User: The target is a RidA family protein from Alphaproteobacteria: MTKLAFGKSHVPLSPAVRAGDFVFVSGQVPTDAKGSVVAGGIEEQTRQVLDNIKSALALAGCDLADVVKTTVILADARDFGPFNKVYATYFPQDPPARTTLEARLMIDIKIEIEAIAFKPQ

The starting nanobody, numbered sequentially along its chain, is: QVQLVESGGGLVQAGGSLRLSCTASGRTFRLSAAAWFRQAPGKEREFLATVEWDDGRTYYMDSVKGRFTISRDKGKNTVYLQMDSLKPEDTAVYYCTAYLESYFNLFYWGQGTQVTVSS

A model of the two together, with the target as the first chain:
């Protein structure tokens, strides 16, 4: 099995890693191009996180349709409904398998999502 | 701040070719990857191709594979898109993106360059 890392980070992670037919995307946070957490609530932050996942998938030649698993971490379980409404617009067909949990995140944000994609080369 | 400037767009006949360029400039930064997207009128922005900055590995969407070639010049901080065998369906605003080596996967976008392919 061949392992290829894509992109670089100032911390010990790769934005994306391909292992065979699978691509693993590091947990994405709701930061904009300046590295600032976007203003607004869970809906705005969910959009930003999912857009960041799309960009990270592109590093390894994948898009959202290739995602087979997501893990969603919410800072507040009461945000599930509004989060889920936005999430559904990014996965309108055959959504990936999903784990959703509530946990304290490493920075002051409402949501973090990691993804696994499957795309045979 | 990093600024991306696209160039090379314009009007071209079907079957023709264009080469787009996108140059990243600004104070101290390190690129990790670059990509091209496009957006046709009334459609969502579409990923086309990406290039890894250090080793030059590329990935293409099937819709452009074989017709479009992404490349980069590390010394000039420039990414290119060579577009051959152009079709009217390729008419769109083309955007480059740059991924910076950072703590939070910073992505910068150019303002876009229009490509119009006449039949």
């Amino acid at each position: 099995m061949t392992k290829l890392a894509f992109g670089k980070s100032h911390v010990p992670l790769s934005p994306a890693v391909r292992a065979g037919d699978f691509v693993f995307v590091s947990g994405q946070v709701p930061t904009d191009a300046k590295g600032s957490v976007v203003a607004g609530g869970i809906e705005e932050q969910t959009r930003q996180v999912l857009d960041n996942i799309k960009s990270a998938l592109a590093l390894a030649g994948c898009d959202l349709a290739d995602v087979v698993k997501t893990t969603v971490i919410l800072a507040d379980a009461r945000d599930f409904g509004p989060f889920n409404k936005v999430y559904a617009t990014y996965f309108p067909q055959d959504p990936p398998a999903r784990t959703t949990l509530e946990a304290r995140l490493m920075i002051d944000i409402k949501i973090e999502i990691e993804a696994i994609a499957f795309k045979p080369q | 701040q990093v600024q991306l400037v696209e160039s090379g767009g314009g009007l071209v006949q079907a079957g023709g070719s264009l080469r787009l360029s996108c140059t990243a400039s600004g104070r101290t930064f390190r690129l990790s990857a670059a990509a091209w997207f496009r957006q046709a009128p009334g459609k969502e922005r579409e990923f086309l191709a990406t290039v890894e900055w250090d080793d030059g590995r590329t990935y293409y969407m099937d819709s452009v594979k074989g017709r479009f070639t992404i490349s980069r010049d590390k010394g000039k901080n420039t990414v290119y898109l060579q577009m051959d065998s152009l079709k009217p369906e390729d008419t769109a605003v083309y955007y480059c993106t740059a991924y910076l080596e950072s703590y939070f996967n910073l992505f910068y976008w150019g303002q876009g360059t229009q490509v119009t392919v006449s039949s």

Expert: Every structure and binding outcome here comes from computed predictions rather than measurement.

User: If we change the binder's Y to L at position 103, do we lose predicted affinity?

Expert: Yes, predicted affinity falls. Neither the starting nanobody nor this CDR3 variant docks reliably, so contacts cannot explain why. The starting sequence remains the working design.

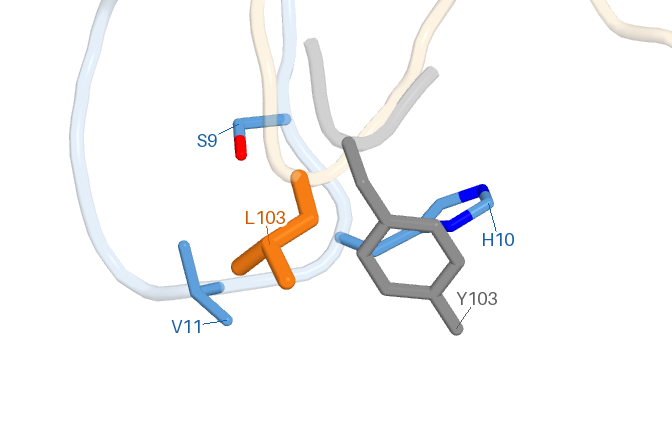
Y to L at position 103 is shown near target S9, H10 and V11, with the old side chain gray, the new one orange and target residues blue. These views use one predicted model apiece and draw its polar contacts as dashes; the discussion ignores those that don't recur across predictions.

User: Assume E to N at position 52 and S to G at position 102 are introduced. Is binding predicted to drop?

Expert: No, it's predicted to rise, and a credible pose emerges. In CDR2, binder N52 hydrogen-bonds to the backbone of target A5 and G7. In CDR3, the G102 backbone bonds to target S9 and the backbone of H10. A neutral amide and a flexible glycine may suit this exposed main chain, though their effects cannot be separated. Both enter the working design.

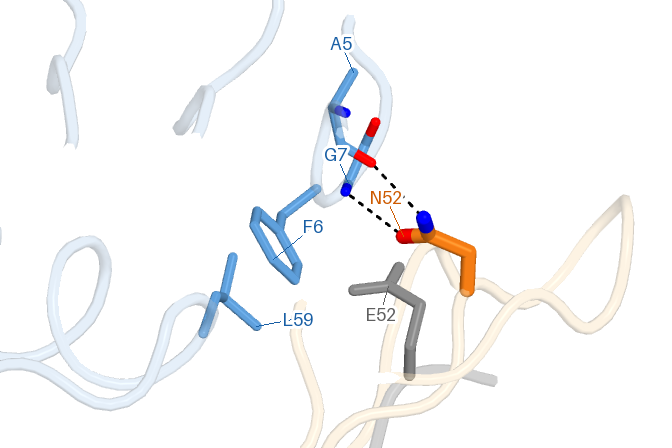
E to N at position 52 is shown with target A5, F6, G7 and L59.

User: Can you tell me whether N to T at position 52 with N to Q at position 105 damages the interface?

Expert: Yes, predicted binding suffers badly. In the working design, binder N52 bonds to the target backbone and CDR3's N105 to target Q28, while the variant has no dependable placement. Shorter threonine or longer glutamine could misalign those bonds. Neither is kept.

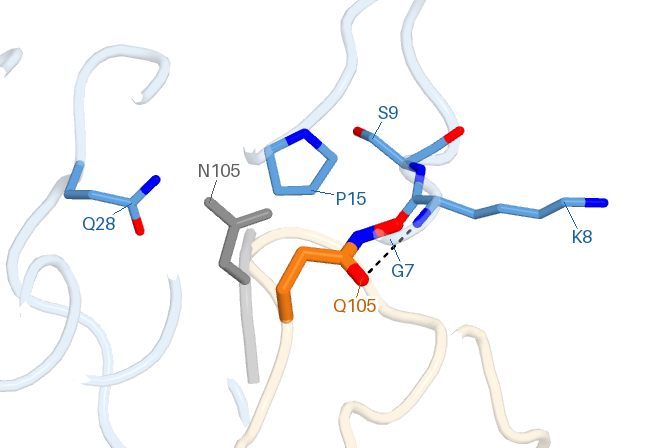
N to Q at position 105 is shown with target S9, P15 and Q28.

User: How does A to F at position 33 alter the way the binder recognises the target?

Expert: Predicted recognition worsens sharply. Binder A33, in CDR1, only grazes target G7 and L59, and phenylalanine leaves no convincing pose. There is probably too little room for a ring, so alanine stays.

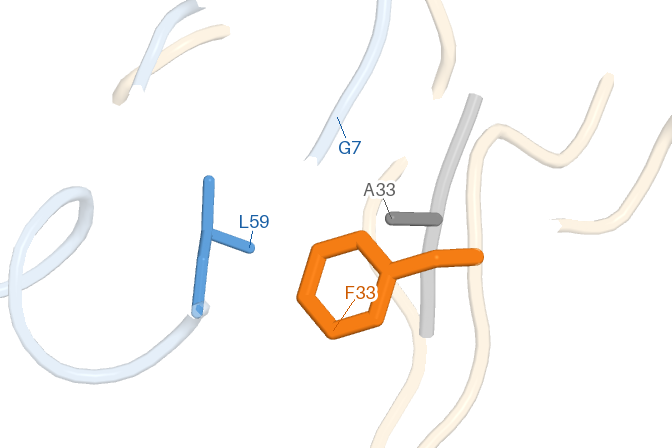
A to F at position 33 is shown with target G7 and L59.

User: If we change D to V at position 54 and L to E at position 100, do we lose predicted affinity?

Expert: Yes, predicted affinity falls steeply, and docking becomes uncertain. Valine cannot make the salt bridge from CDR2's D54 to target K8. Glutamate also puts a charge where CDR3's L100 brushes that lysine. Either could be responsible, and both are discarded.

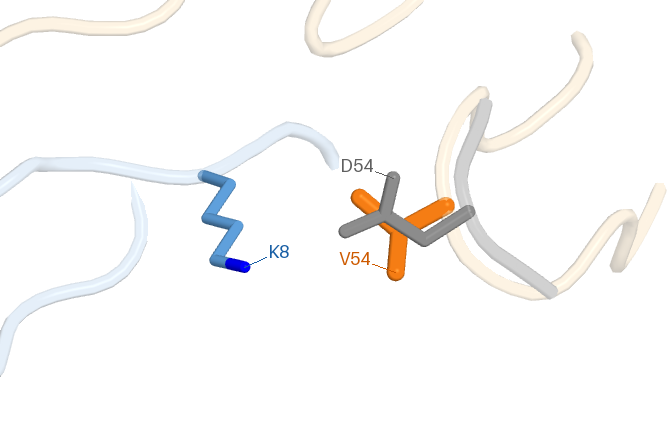
D to V at position 54 is shown near target K8, with the variant laid onto the earlier design's pose.

User: Assume S to G at position 32 and Y to Q at position 99 are introduced. Is binding predicted to drop?

Expert: No, it's predicted to rise greatly. CDR1's S32 lies against target G7 and K8 and bonds to the K8 backbone, whereas glycine only skims them. In CDR3, Q99 keeps tyrosine's packing against target P15 and L59, adds G7 and makes its own bond to the K8 backbone. Glycine may make room for glutamine to take over that bond. The pair joins the working design.

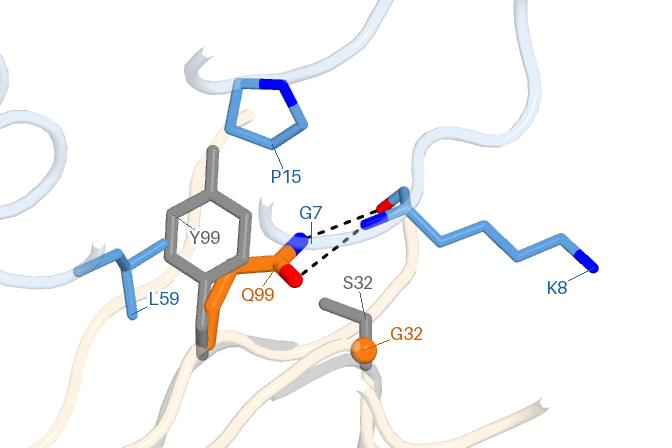
Y to Q at position 99 and S to G at position 32 are shown with target G7, K8, P15 and L59.

User: Does D to L at position 54 with Q to W at position 99 damage the interface?

Expert: Yes, binding is expected to suffer severely, and the variant cannot be placed reliably. Leucine forfeits the salt bridge to target K8, while tryptophan may be too bulky for glutamine's spot among target G7, P15 and L59. The working design keeps D54 and Q99.

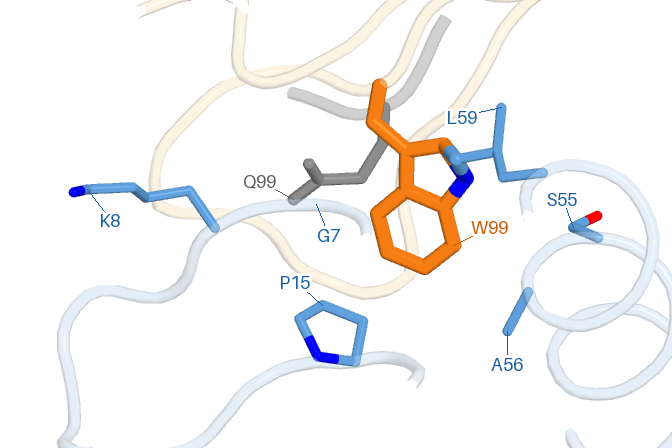
Q to W at position 99 is shown with target G7, K8, P15 and L59.

User: How do G to S at position 32 and N to E at position 52 alter recognition?

Expert: Modelled recognition worsens. Binder S32 regains its bond to the target K8 backbone, but binder Q99 loses its packing against target G7. Binder E52 rests on target F6 and bonds to the G7 backbone, while binder R57 takes over the bond to target A5 and leaves L4. These trades don't clearly explain the decline. Neither reversion is kept.

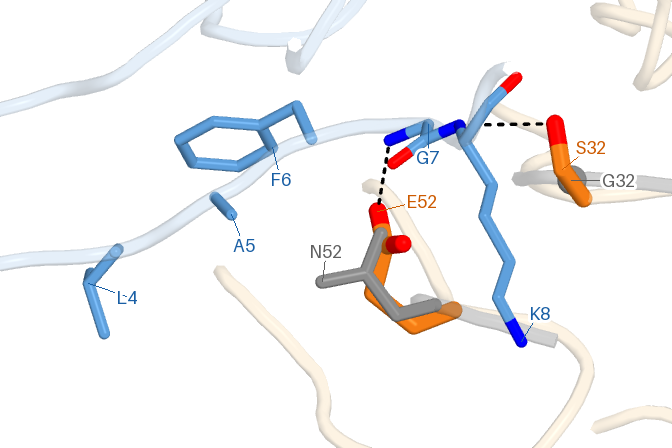
N to E at position 52 and G to S at position 32 are shown with target L4 through K8.

User: If we change N to L at position 52, do we lose predicted affinity?

Expert: No, predicted affinity is about the same. Leucine gives up the hydrogen bonds to target A5 and G7 and instead nestles against target L4 and F6. Hydrophobic packing seems to compensate. With no clear gain, the working design keeps N52.

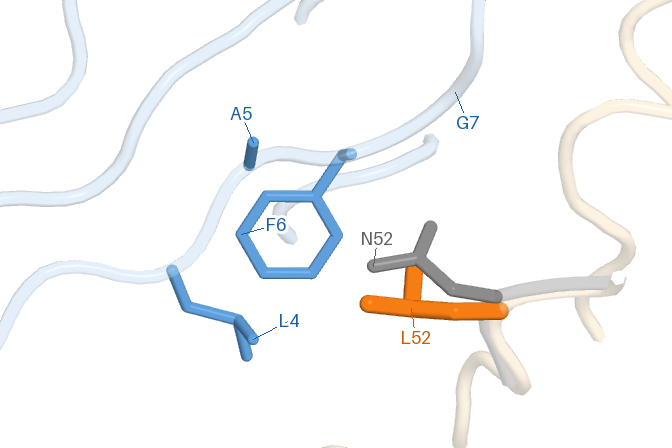
N to L at position 52 is shown with target L4, A5, F6 and G7.

User: Assume T to I at position 50 is introduced. Is binding predicted to drop?

Expert: Yes, it's predicted to drop a long way. CDR2's T50 touches target F6 and hydrogen-bonds to the backbone of target L59. Isoleucine contacts both but lacks the hydroxyl, probably leaving that backbone group without a partner. Binder M61 and D62 gain contact with target Q121, while binder Y108 loses its packing against target A33. Threonine stays.

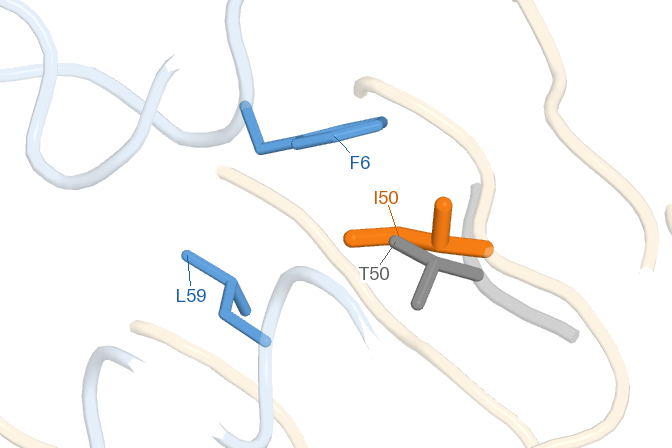
T to I at position 50 is shown with target F6 and L59.

User: Can you tell me whether G to R at position 102 damages the interface?

Expert: No, predicted binding holds. Arginine preserves the backbone bonds to target S9 and H10, and the backbone of binder E101 gains a bond to H10. Position 102 appears to work through its main chain, which would explain the tolerance. The working design retains glycine.

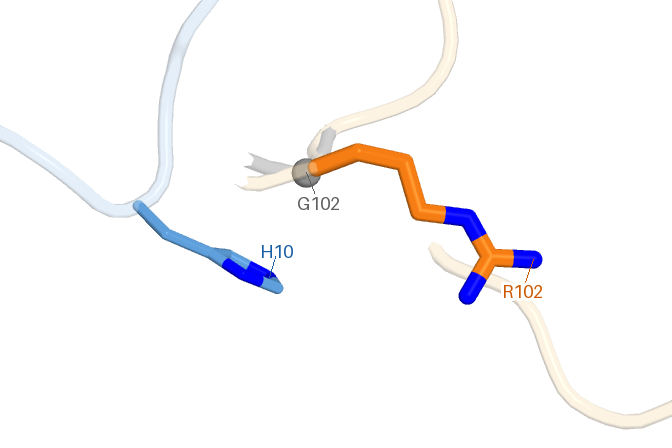
G to R at position 102 is shown with target H10.

User: How do Y to D at position 59 and L to E at position 100 alter recognition?

Expert: Predicted recognition becomes much worse. CDR2's Y59 lies across target L4, F6 and R18 and hydrogen-bonds to R18, whereas aspartate scarcely reaches target F6 and Q121. Binder position 100 only brushes target K8 either way. The contacts suggest the lost ring matters, though the glutamate's charge may also hurt. Both changes are dropped.

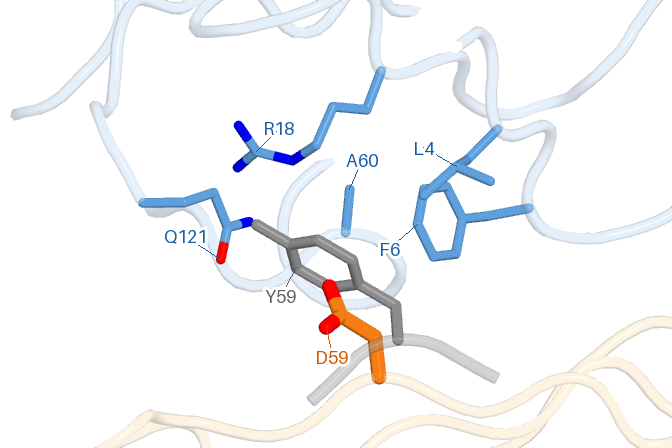
Y to D at position 59 is shown with target L4, F6, R18 and Q121.

User: If we pair Y to D at position 59 with G to I at position 102, do we lose predicted affinity?

Expert: Yes, computed affinity falls heavily, and no trustworthy pose remains. The tyrosine is again missing, and branched isoleucine might strain the binder backbone that meets target S9 and H10. Their shares are unclear, and neither is kept.

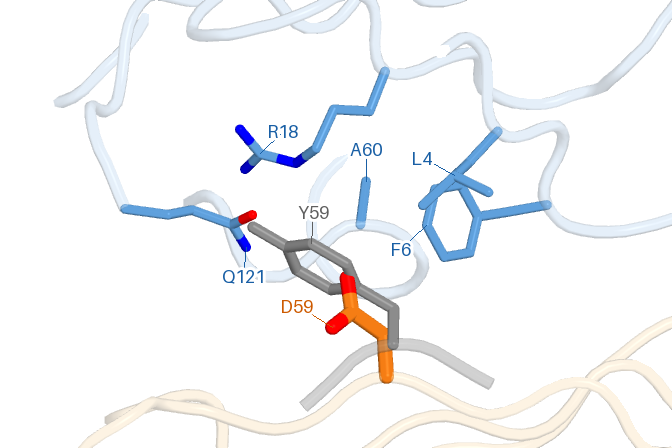
Y to D at position 59 is shown with target L4, F6, R18 and A60.

User: Assume Y to I at position 59 and G to R at position 102 are introduced. Is binding predicted to drop?

Expert: Yes, it's predicted to drop sharply. Binder I59 touches target F6 and A60 but misses L4 and R18, and new contacts from binder T50, N52 and E101 don't compensate. Binder R102 keeps its backbone bonds and is neutral alone, which points to the missing tyrosine. Hydrophobicity alone seems insufficient at 59. The working design stands.

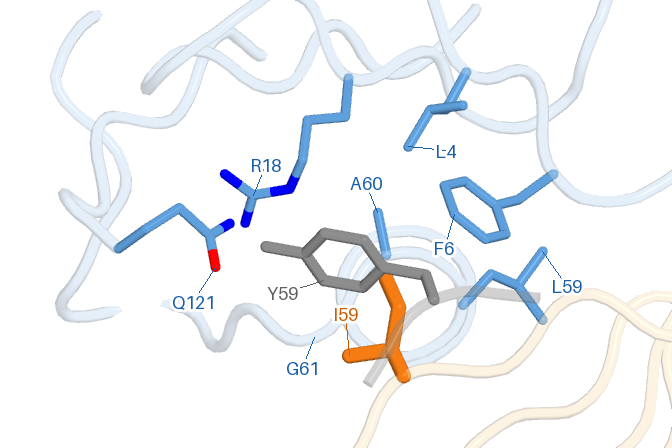
Y to I at position 59 is shown with target L4, F6, R18 and A60.

User: Does T to R at position 50 with F to I at position 107 damage the interface?

Expert: Yes, modelled binding suffers greatly, with no settled placement. Arginine may crowd threonine's site by target F6 and L59. Isoleucine may also fail to cover S55, A56 and L59 on the target helix as CDR3's F107 does. Neither is carried forward.

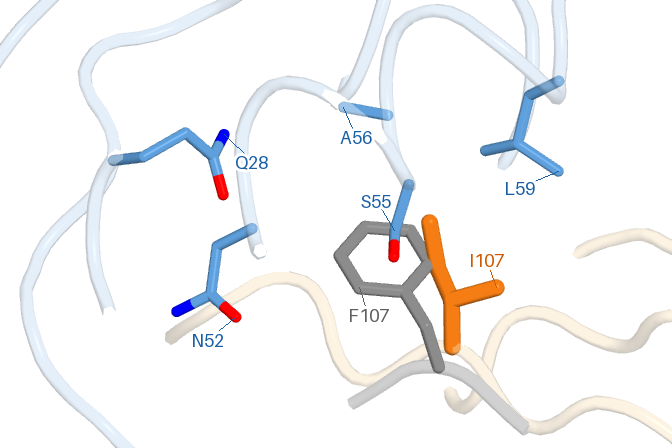
F to I at position 107 is shown with target N52, S55, A56 and L59.

User: How does E to D at position 101 alter recognition?

Expert: Predicted recognition is essentially unchanged. CDR3's E101 leans on target K8 and H10, while aspartate still meets K8 and hydrogen-bonds to H10. Either acid seems to suit these basic neighbours. The working design keeps glutamate.

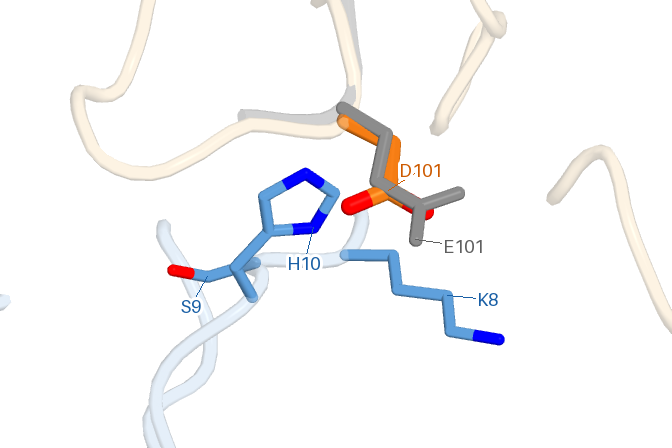
E to D at position 101 is shown with target K8, S9 and H10.

User: If we change Y to A at position 59 and F to S at position 107, do we lose predicted affinity?

Expert: Yes, predicted affinity falls steeply, and the pose shifts. Binder A59 meets target F6 and A60 but not L4 or R18, and binder S107 leaves the helix for target A33. Binder F37 and T50 lose contacts too, although binder N52, E101 and G102 gain some. Removing both rings plausibly loosens the nanobody's seating, so both aromatics stay.

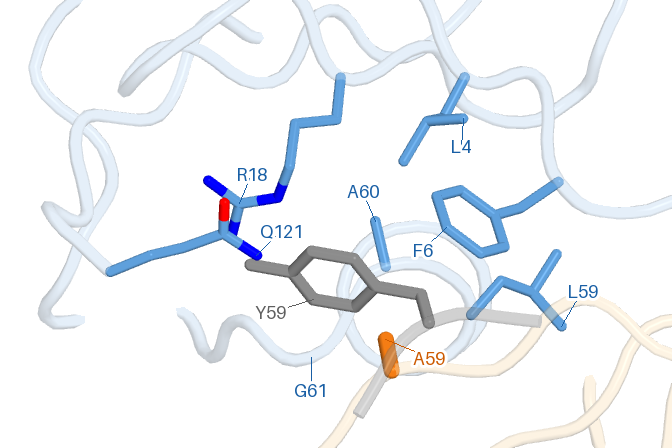
Y to A at position 59 is shown with target L4, F6, R18 and A60.

User: Assume Y to F at position 59 and N to R at position 105 are introduced. Is binding predicted to drop?

Expert: Yes, it's predicted to drop. Phenylalanine still covers target L4, F6 and R18 and reaches Q121, but loses the hydrogen bond to R18. Binder N105 only skims target P15, Q28 and T31, whereas arginine presses against target L13, P15 and Q28 and bonds to the G27 backbone. Keeping a ring may explain why the loss is milder than in the earlier variants at 59, but either change could cause it. Neither is kept.

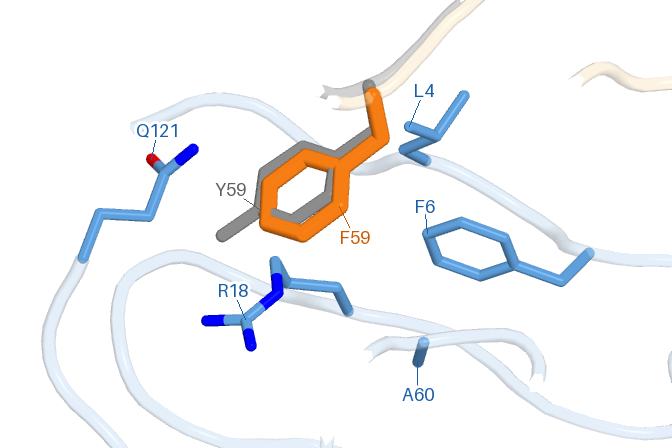
Y to F at position 59 is shown with target L4, F6, R18 and Q121.

User: Can you tell me whether W to F at position 53 damages the interface?

Expert: No, it's predicted to benefit binding. Neither ring at this CDR2 position makes lasting contact with the target, so contacts don't explain the gain. F53 enters the working design.

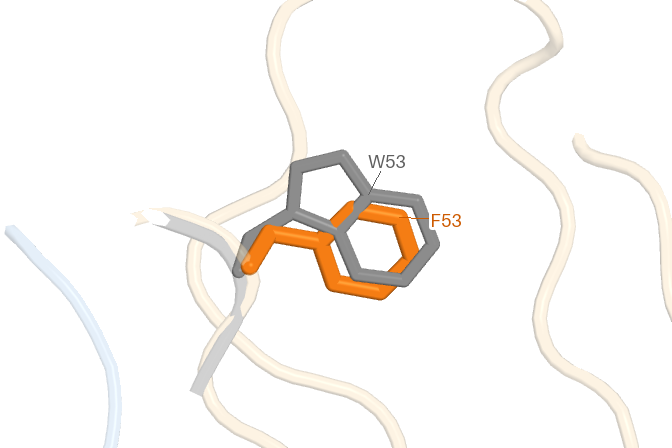
W to F at position 53 is shown, with no target residue close enough to draw.

User: Which design comes out best overall?

Expert: The best, predicted to bind far better than the start, combines S to G at position 32, E to N at position 52, W to F at position 53, Y to Q at position 99 and S to G at position 102: QVQLVESGGGLVQAGGSLRLSCTASGRTFRLGAAAWFRQAPGKEREFLATVNFDDGRTYYMDSVKGRFTISRDKGKNTVYLQMDSLKPEDTAVYYCTAQLEGYFNLFYWGQGTQVTVSS

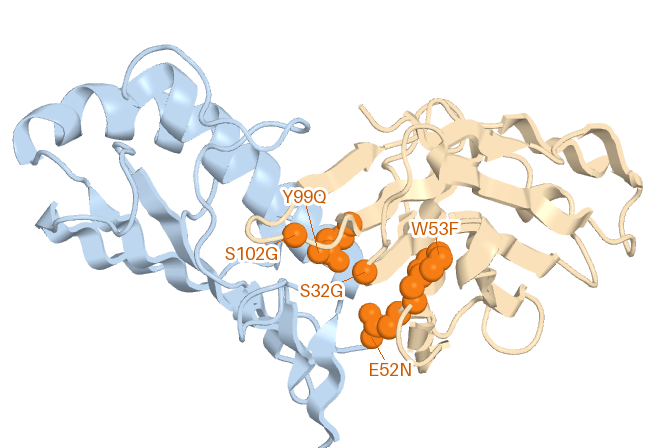
The whole final complex shows the target in pale blue, the binder in pale orange and side chains that differ from the start as orange spheres.

User: What does this target want from a binder?

Expert: The predictions favor hydrogen bonds along target A5 to H10, largely to its backbone, supplied by the binder's N52 and Q99 amides and the main chain at 102. Glutamine at 99 does well alongside glycine at 32. Acidic binder residues suit target K8, with D54 forming a salt bridge and either E or D serving at 101. Leucine at 52 and arginine at 102 are tolerated.

Around that stretch, they favor aromatic packing, with binder Y59 over target L4, F6 and R18, and binder F107, F37 and W109 against the target helix. Binder position 50 does best with threonine, whose small side chain bonds to the target L59 backbone. Phenylalanine is preferred to tryptophan at 53, for unclear reasons.

The predictions argue against bulk at binder position 33, losing the hydroxyl at 50 and removing the ring at 59. Hydrophobic replacements at 54, tryptophan at 99, glutamate at 100, longer side chains at 105 and non-aromatic ones at 107 also look risky, though each appears only alongside another change.